# Side-chain edits in a minibinder against a response regulator receiver protein

The starting design is a helical minibinder of 67 residues that lays its first and third helices against a response regulator receiver protein from Rhodobacterales.

Target: MTTSSPRILLIDDCDADRYFFKRNLRKLDPEARLIEFAYADEALEYLKTPGKAPVDFIFVDIDMPRLNGFQFADVYHSLYPELKGHARLFVCSSSIDPTHRQRTEDHPDIDGFYEKPLSRDALNEIL

Starting design: QSNLSAEEYDEFIRAMAASVVRELSKQGIHYSKEFVYKIVKDLAKGVDPDDAKQIRRLKRAIIKRLQ

Here is the predicted structure of the unmutated complex.
């Protein structure tokens, strides 16, 4: 296989919701490299680390303590391009809230909005 | 799909219960995981833990009942 599996960053303070994500990810691509953070500020510190392996996809939950998912996206937007690389950013929500959906559609760095858990079909379309 | 061991199925039920408890807590509604676990175990009969649409539907139904 000449194409490497994706490197995915999952930011969600809920262990149970990360369980559902990982369950579908493992069935779709058991070789995918998953990097997990419970807090958005720690994920941002990771993203700012010089020499880190490129991240291909970022999935961030909206409702988190310390920094919420929209605050994460705002800080992520301000990062130097070389720290972001080619990564695509997706916001995840436990419910369909029209105001949250509208905020994601209005945000320049958010590439999509999904209700949790992401289906295997949705992950297959993204990855 | 129906290949889950009893242990794997229990993990699924507990994860769903934890997810429901957390969601209701955001609304200021507090239930124990044990109470919600029993409700999830009853309502999850026939639900495919690998079908995200069924999982979302189950969670919404439980939350609506407990709100």

All structures and outcomes described here are predictions, with no binding measurement behind them.

Along helix 1, binder F12, A15 and M16 gather around target F20. A polar stretch follows: binder S19 hydrogen-bonds to target D17 and binder E23 to target S94, while binder R22 and K26 form salt bridges with target D13 and D63, respectively. From a loop, binder D50 pairs with target R23 and K27. On helix 3, binder A52, I55 and R56 surround target P117, and binder R56 and R60 both pair with target E115.

Each trial edits the incumbent, the best design so far, and is compared with it.

## 1. F12L/D50Y

F12L/D50Y gives a large predicted loss. Binder F12 originally rests against target F20, and binder D50 bridges target R23 and K27; the variant cannot be placed reliably, so its contacts are unknown. Leucine offers less surface and tyrosine lacks the negative charge, so either edit could be responsible.

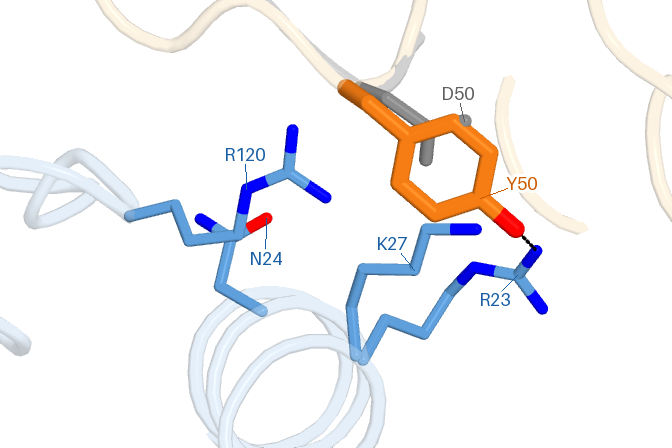
Binder D50Y, with the old side chain in gray, the new one in orange, and target R23, N24, K27 and R120 in blue. In every panel, a dashed line is a polar contact in that particular model; the text follows the consensus of the predictions, so the two can differ.

## 2. R22K

R22K leaves the prediction essentially unchanged. Lysine preserves the salt bridge to target D13 and the contact with C14, and hydrogen-bonds to the target backbone at D13 instead of D63. Either cation appears to suit this acidic loop, and the incumbent retains arginine.

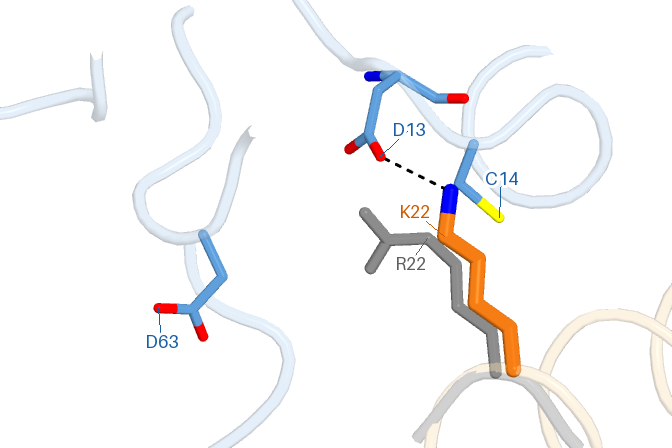
Binder R22K beside target D13, C14 and D63.

## 3. R60K

R60K brings neither a predicted gain nor a loss, and is not kept. Lysine on helix 3 pairs with target E115 as arginine does, so this salt bridge does not seem to require a guanidinium group.

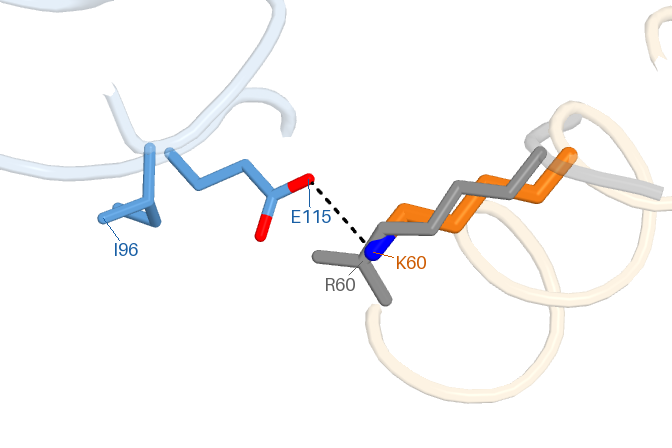
Binder R60K with target I96 and E115.

## 4. S19Q/R22S

A predicted loss follows S19Q/R22S. In the incumbent, these helix 1 positions supply the hydrogen bond to target D17 and the salt bridge to target D13. No dependable arrangement emerges for the variant. Glutamine may be too long for the first interaction, and serine cannot form the second, but the two effects are not separated.

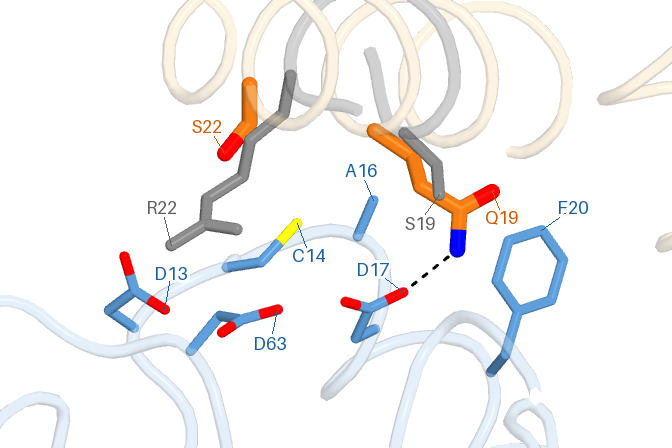
Binder S19Q/R22S among target residues including D13, C14, D17 and D63.

## 5. E23Y

E23Y is predicted to be neutral and is set aside. Tyrosine leans against target S94, where glutamate makes a hydrogen bond. Nearby, binder K26 moves its salt bridge from target D63 to D13 and gains a hydrogen bond to the D63 backbone, while binder R22 loses its own. These exchanges apparently balance.

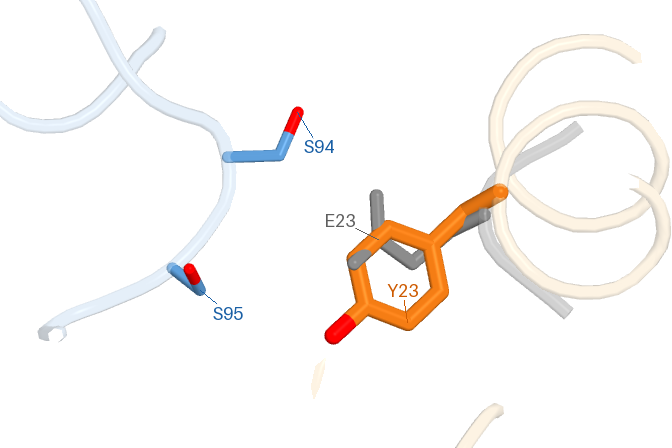
Binder E23Y next to target S94 and S95.

## 6. K26L/K33E

With K26L/K33E, the prediction holds level and the incumbent stays. Binder L26 gives up the salt bridge to target D63 and finds no lasting partner, while position 33, on helix 2, has none before or after. The starting pairing with D63 therefore seems dispensable.

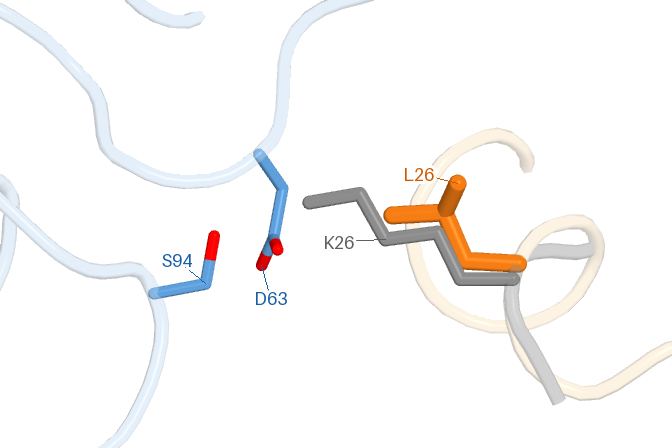
Binder K26L with target D63 and S94.

## 7. M16V/E23L

M16V/E23L produces a large predicted gain and becomes the incumbent. Valine maintains the contact with target F20, and leucine only grazes target S94, giving up the hydrogen bond. Binder K26 trades its salt bridge to target D63 for bridges to D13 and D61, and replaces binder R22 in bonding to the D63 backbone.

Removing a glutamate near this acidic cluster may relieve repulsion and free the lysine to engage it. However, E23Y also removes that charge without benefit, so the added bridge to target D61 or the more compact valine may matter. Neither edit can be credited alone.

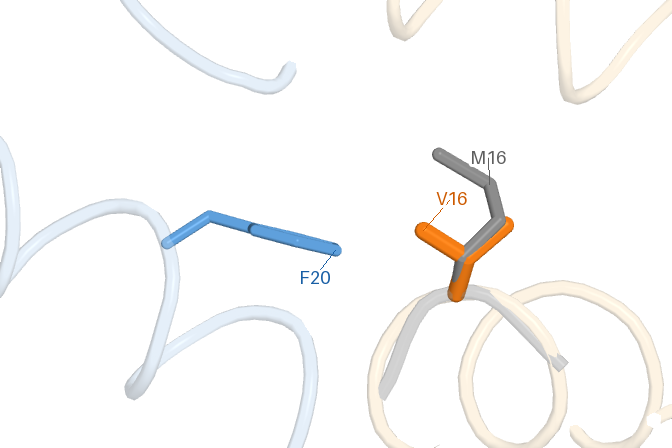
Binder M16V beside target F20.

## 8. E8L

E8L makes no appreciable difference to the prediction and is dropped. Glutamate, early in helix 1, only brushes target Y19, and leucine makes no persistent contact. The position seems too peripheral for a hydrophobic side chain to help.

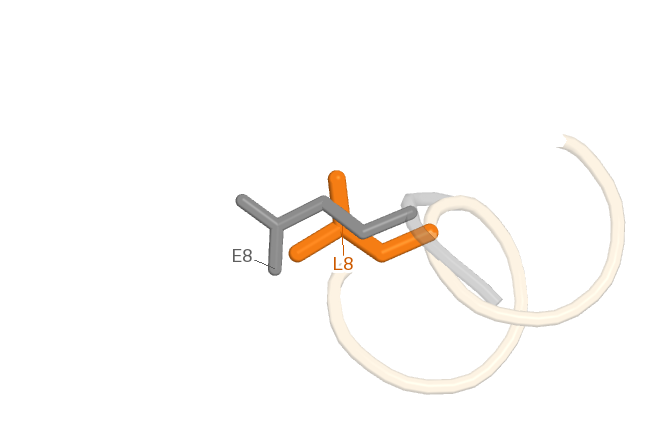
Binder E8L, with no target residue near enough to be drawn.

## 9. R56I/K59V

R56I/K59V incurs a large predicted loss. In the incumbent, binder R56 hydrogen-bonds to the target backbone at E115 and P117, and binder K59 lightly touches target D17. The variant's placement is too uncertain to yield contacts. Two β-branched residues could weaken helix 3, and removing two positive charges could reduce attraction to the target's acidic groups.

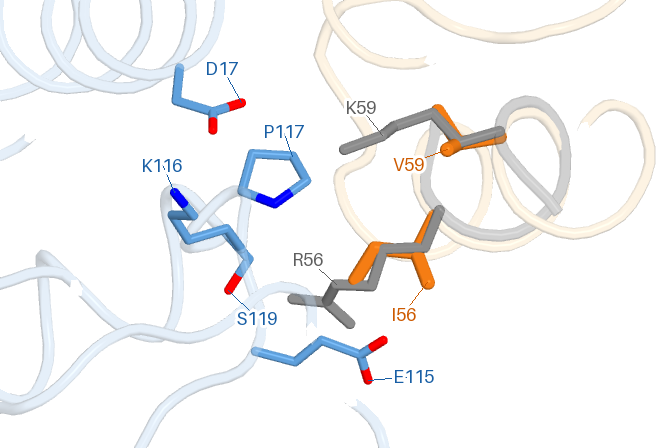
Binder R56I/K59V with target D17, E115, K116, P117 and S119.

## 10. L4W/R22N

The predicted outcome of L4W/R22N is a tie, so neither edit is kept. Tryptophan in the binder's opening loop meets target R23, as leucine does. Binder N22 stays against target C14 but loses the salt bridge to D13, perhaps tolerably because binder K26 now also pairs with that aspartate.

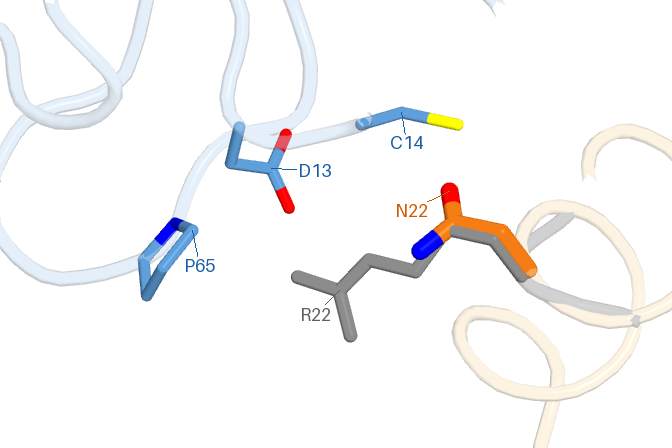
Binder R22N near target D13, C14 and P65.

## 11. S19K

S19K results in a predicted loss. Lysine replaces serine's hydrogen bond to target D17 with a salt bridge and also bonds to target S94, but brings its charge close to target K116. Binder K26 meanwhile leaves target D13 and D61 for its earlier bridge to D63. Repulsion and this rearrangement plausibly outweigh the additions, which include a salt bridge from binder R56 to target E115.

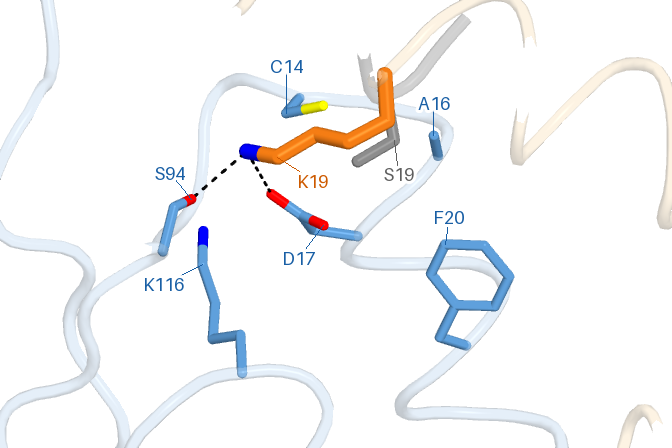
Binder S19K among target residues including D17, S94 and K116.

## 12. F12W

F12W yields a predicted gain and joins M16V/E23L in the incumbent. Both aromatic side chains lie against target F20, and no new partner appears. The larger indole may cover this hydrophobic patch more fully, although the contacts alone do not establish why it helps.

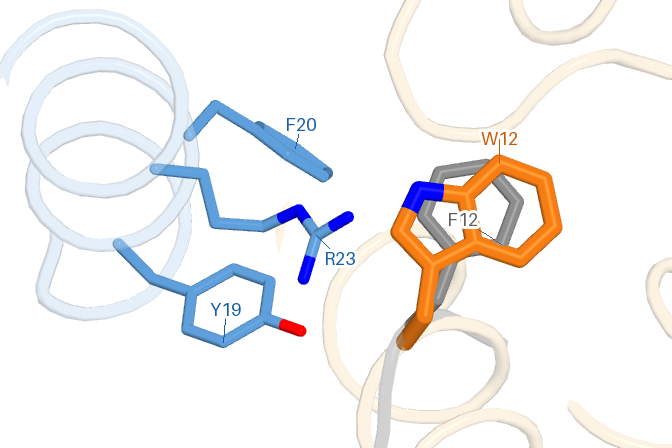
Binder F12W with target Y19, F20 and R23.

## 13. A52N/R56I

For A52N/R56I, the result is a large predicted loss. Asparagine keeps alanine's contacts with target P117 and S119 and adds hydrogen bonds to target N24 and the backbone of P117 and L118. Isoleucine forfeits arginine's bond to the P117 backbone. Elsewhere, binder W12 parts from target F20, binder K26 loses its bridge to target D13, and binder D50 no longer nestles against target K27. The new bonds may come at the expense of the overall fit.

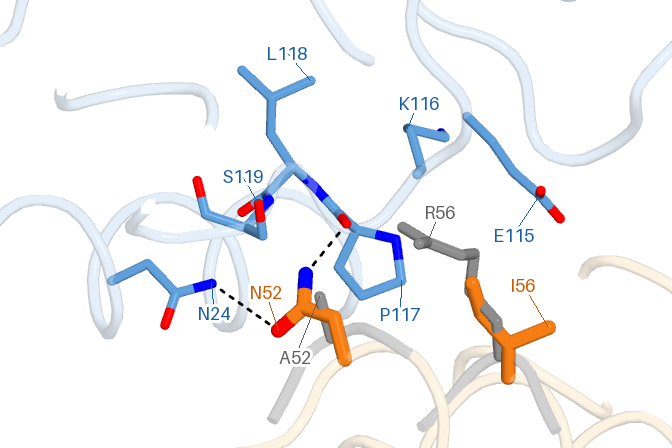
Binder A52N/R56I beside target N24 and the stretch from E115 to S119.

## 14. R60K

R60K, applied to the present incumbent, is again neutral in the prediction and is not adopted. This time lysine scarcely reaches target E115 and the salt bridge disappears, which suggests that the pairing contributes little.

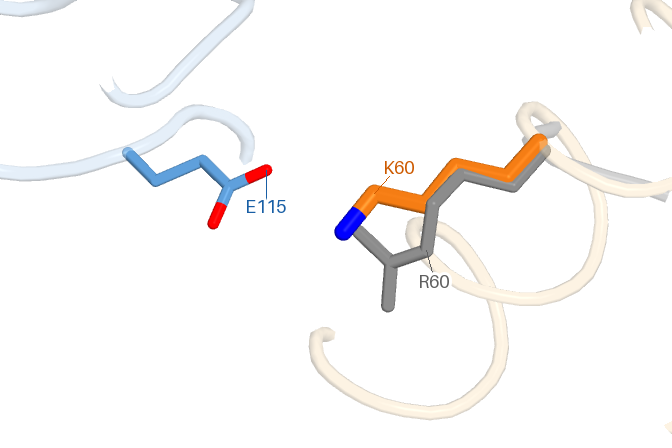
Binder R60K and target E115.

## 15. A52N/R60K

A52N/R60K leads to a large predicted loss. Binder N52 adds a hydrogen bond to target N24, and binder K60 maintains the bridge to target E115, but binder K26 loses its bridges to target D13 and D61. Since R60K alone is neutral, asparagine is the likelier cause.

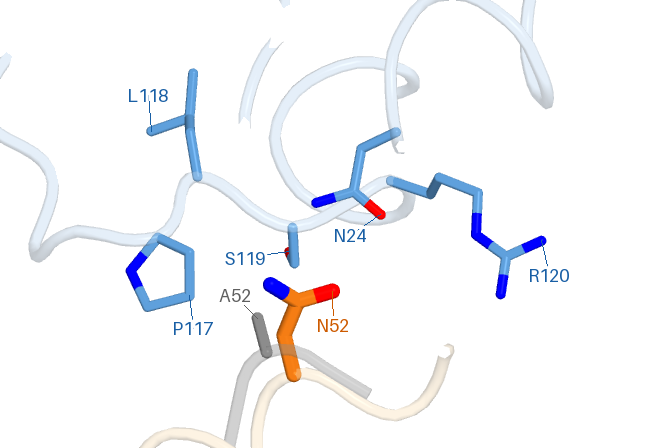
Binder A52N with target N24, P117, L118, S119 and R120.

## 16. R22K/A52N

R22K/A52N is predicted to match the incumbent, which remains in place. Binder K22 retains the bridge to target D13 and bonds to its backbone, while binder N52 shifts from target S119 to L118, making a backbone hydrogen bond there. Binder P49, K53 and I55 gain contacts with target R23, S119 and F20, respectively, and binder K26 keeps its bridges. A slightly different seating may accommodate asparagine here.

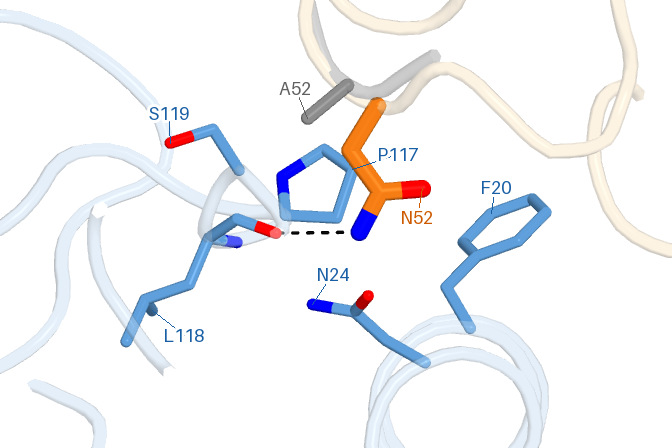
Binder A52N near target F20, N24, P117, L118 and S119.

## 17. R56I

On its own, R56I causes no clear predicted change and is not carried forward. Isoleucine loses the backbone hydrogen bond to target P117 but lies along E115, K116 and P117, and this packing seems sufficient. The losses in trials 9 and 13 thus point to the accompanying edits or to the combinations.

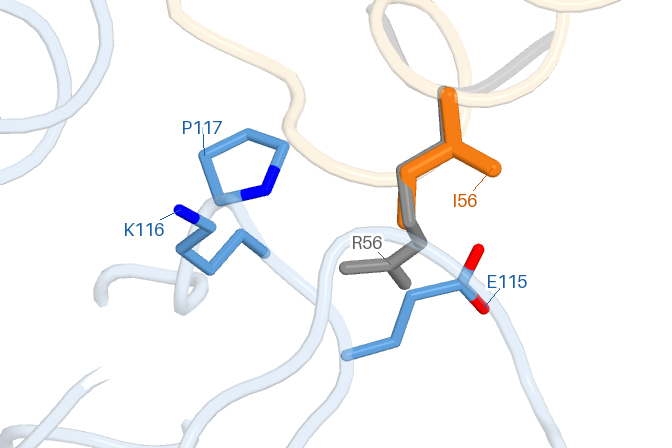
Binder R56I alongside target E115, K116 and P117.

## 18. A52I/R56W

A large predicted loss accompanies A52I/R56W. Isoleucine retains alanine's partners, target P117 and S119, while tryptophan engages P117 but gives up target E115 and K116. On helix 1, binder W12 loses target F20 and binder K26 loses target D61. Added bulk on helix 3 may lever the binder out of position, though either edit could be the source.

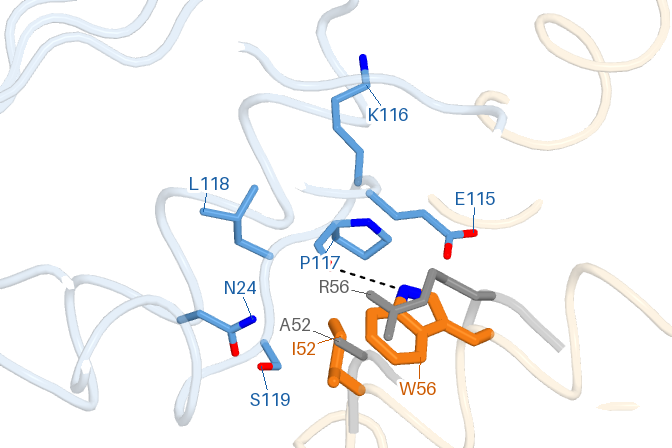
Binder A52I/R56W with target N24 and the stretch from E115 to S119.

## 19. A52N

A52N alone gives a large predicted loss. Asparagine still touches target P117 and S119 and adds a bond to the P117 backbone, yet binder K26 loses its bridge to target D13. That bridge vanishes in every unfavorable A52N variant and survives in the neutral R22K/A52N, suggesting that the cost is transmitted across the interface and depends on context.

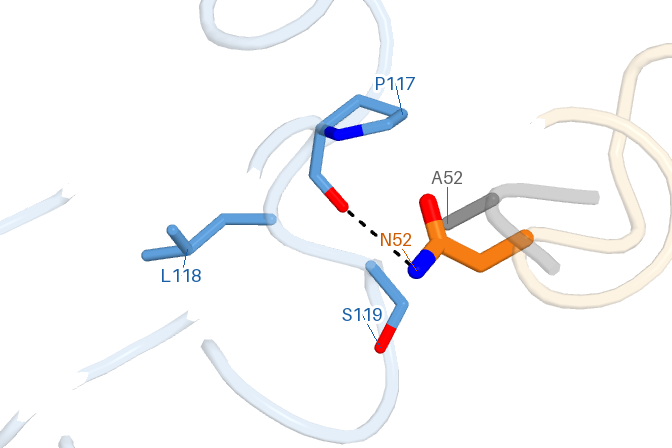
Binder A52N beside target P117, L118 and S119.

## The best design and what the target favors

The best design carries F12W/M16V/E23L, from trials 7 and 12. It shows a large predicted gain over the start, and its interface is modelled with confidence.

Final design: QSNLSAEEYDEWIRAVAASVVRLLSKQGIHYSKEFVYKIVKDLAKGVDPDDAKQIRRLKRAIIKRLQ

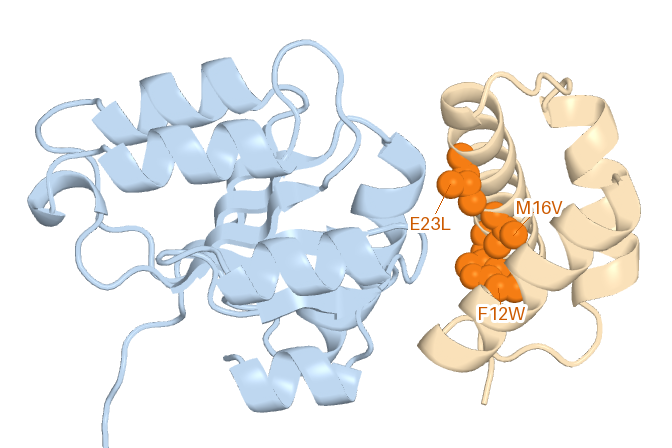
The whole final complex, with the target in pale blue, the binder in pale orange and the side chains that differ from the start as orange spheres.

The predictions favor a hydrophobic cover for target F20, built from a large aromatic at binder position 12 and compact A15 and V16. Further along helix 1, they favor a small hydrogen-bonding S19 facing target D17, and binder K26 reaching into the acidic cluster of target D13, D61 and D63. Leucine at binder position 23 is supported only together with V16. Binder position 22 accepts arginine or lysine, and asparagine in the one combination tested.

On the other side of the interface, the favored design keeps an acidic binder D50 opposite target R23 and K27, with a small A52 and a hydrophobic I55 against target P117. Binder position 56 accepts arginine or isoleucine, and position 60 either arginine or lysine.

The predictions generally disfavor enlarging binder positions 19 or 52, especially placing a cation near target K116. They also disfavor the pairs F12L/D50Y, R56I/K59V and A52I/R56W. Against this target, preserving the cover over its F20 and the salt bridges of binder K26 appears to be worth more than adding a local polar contact.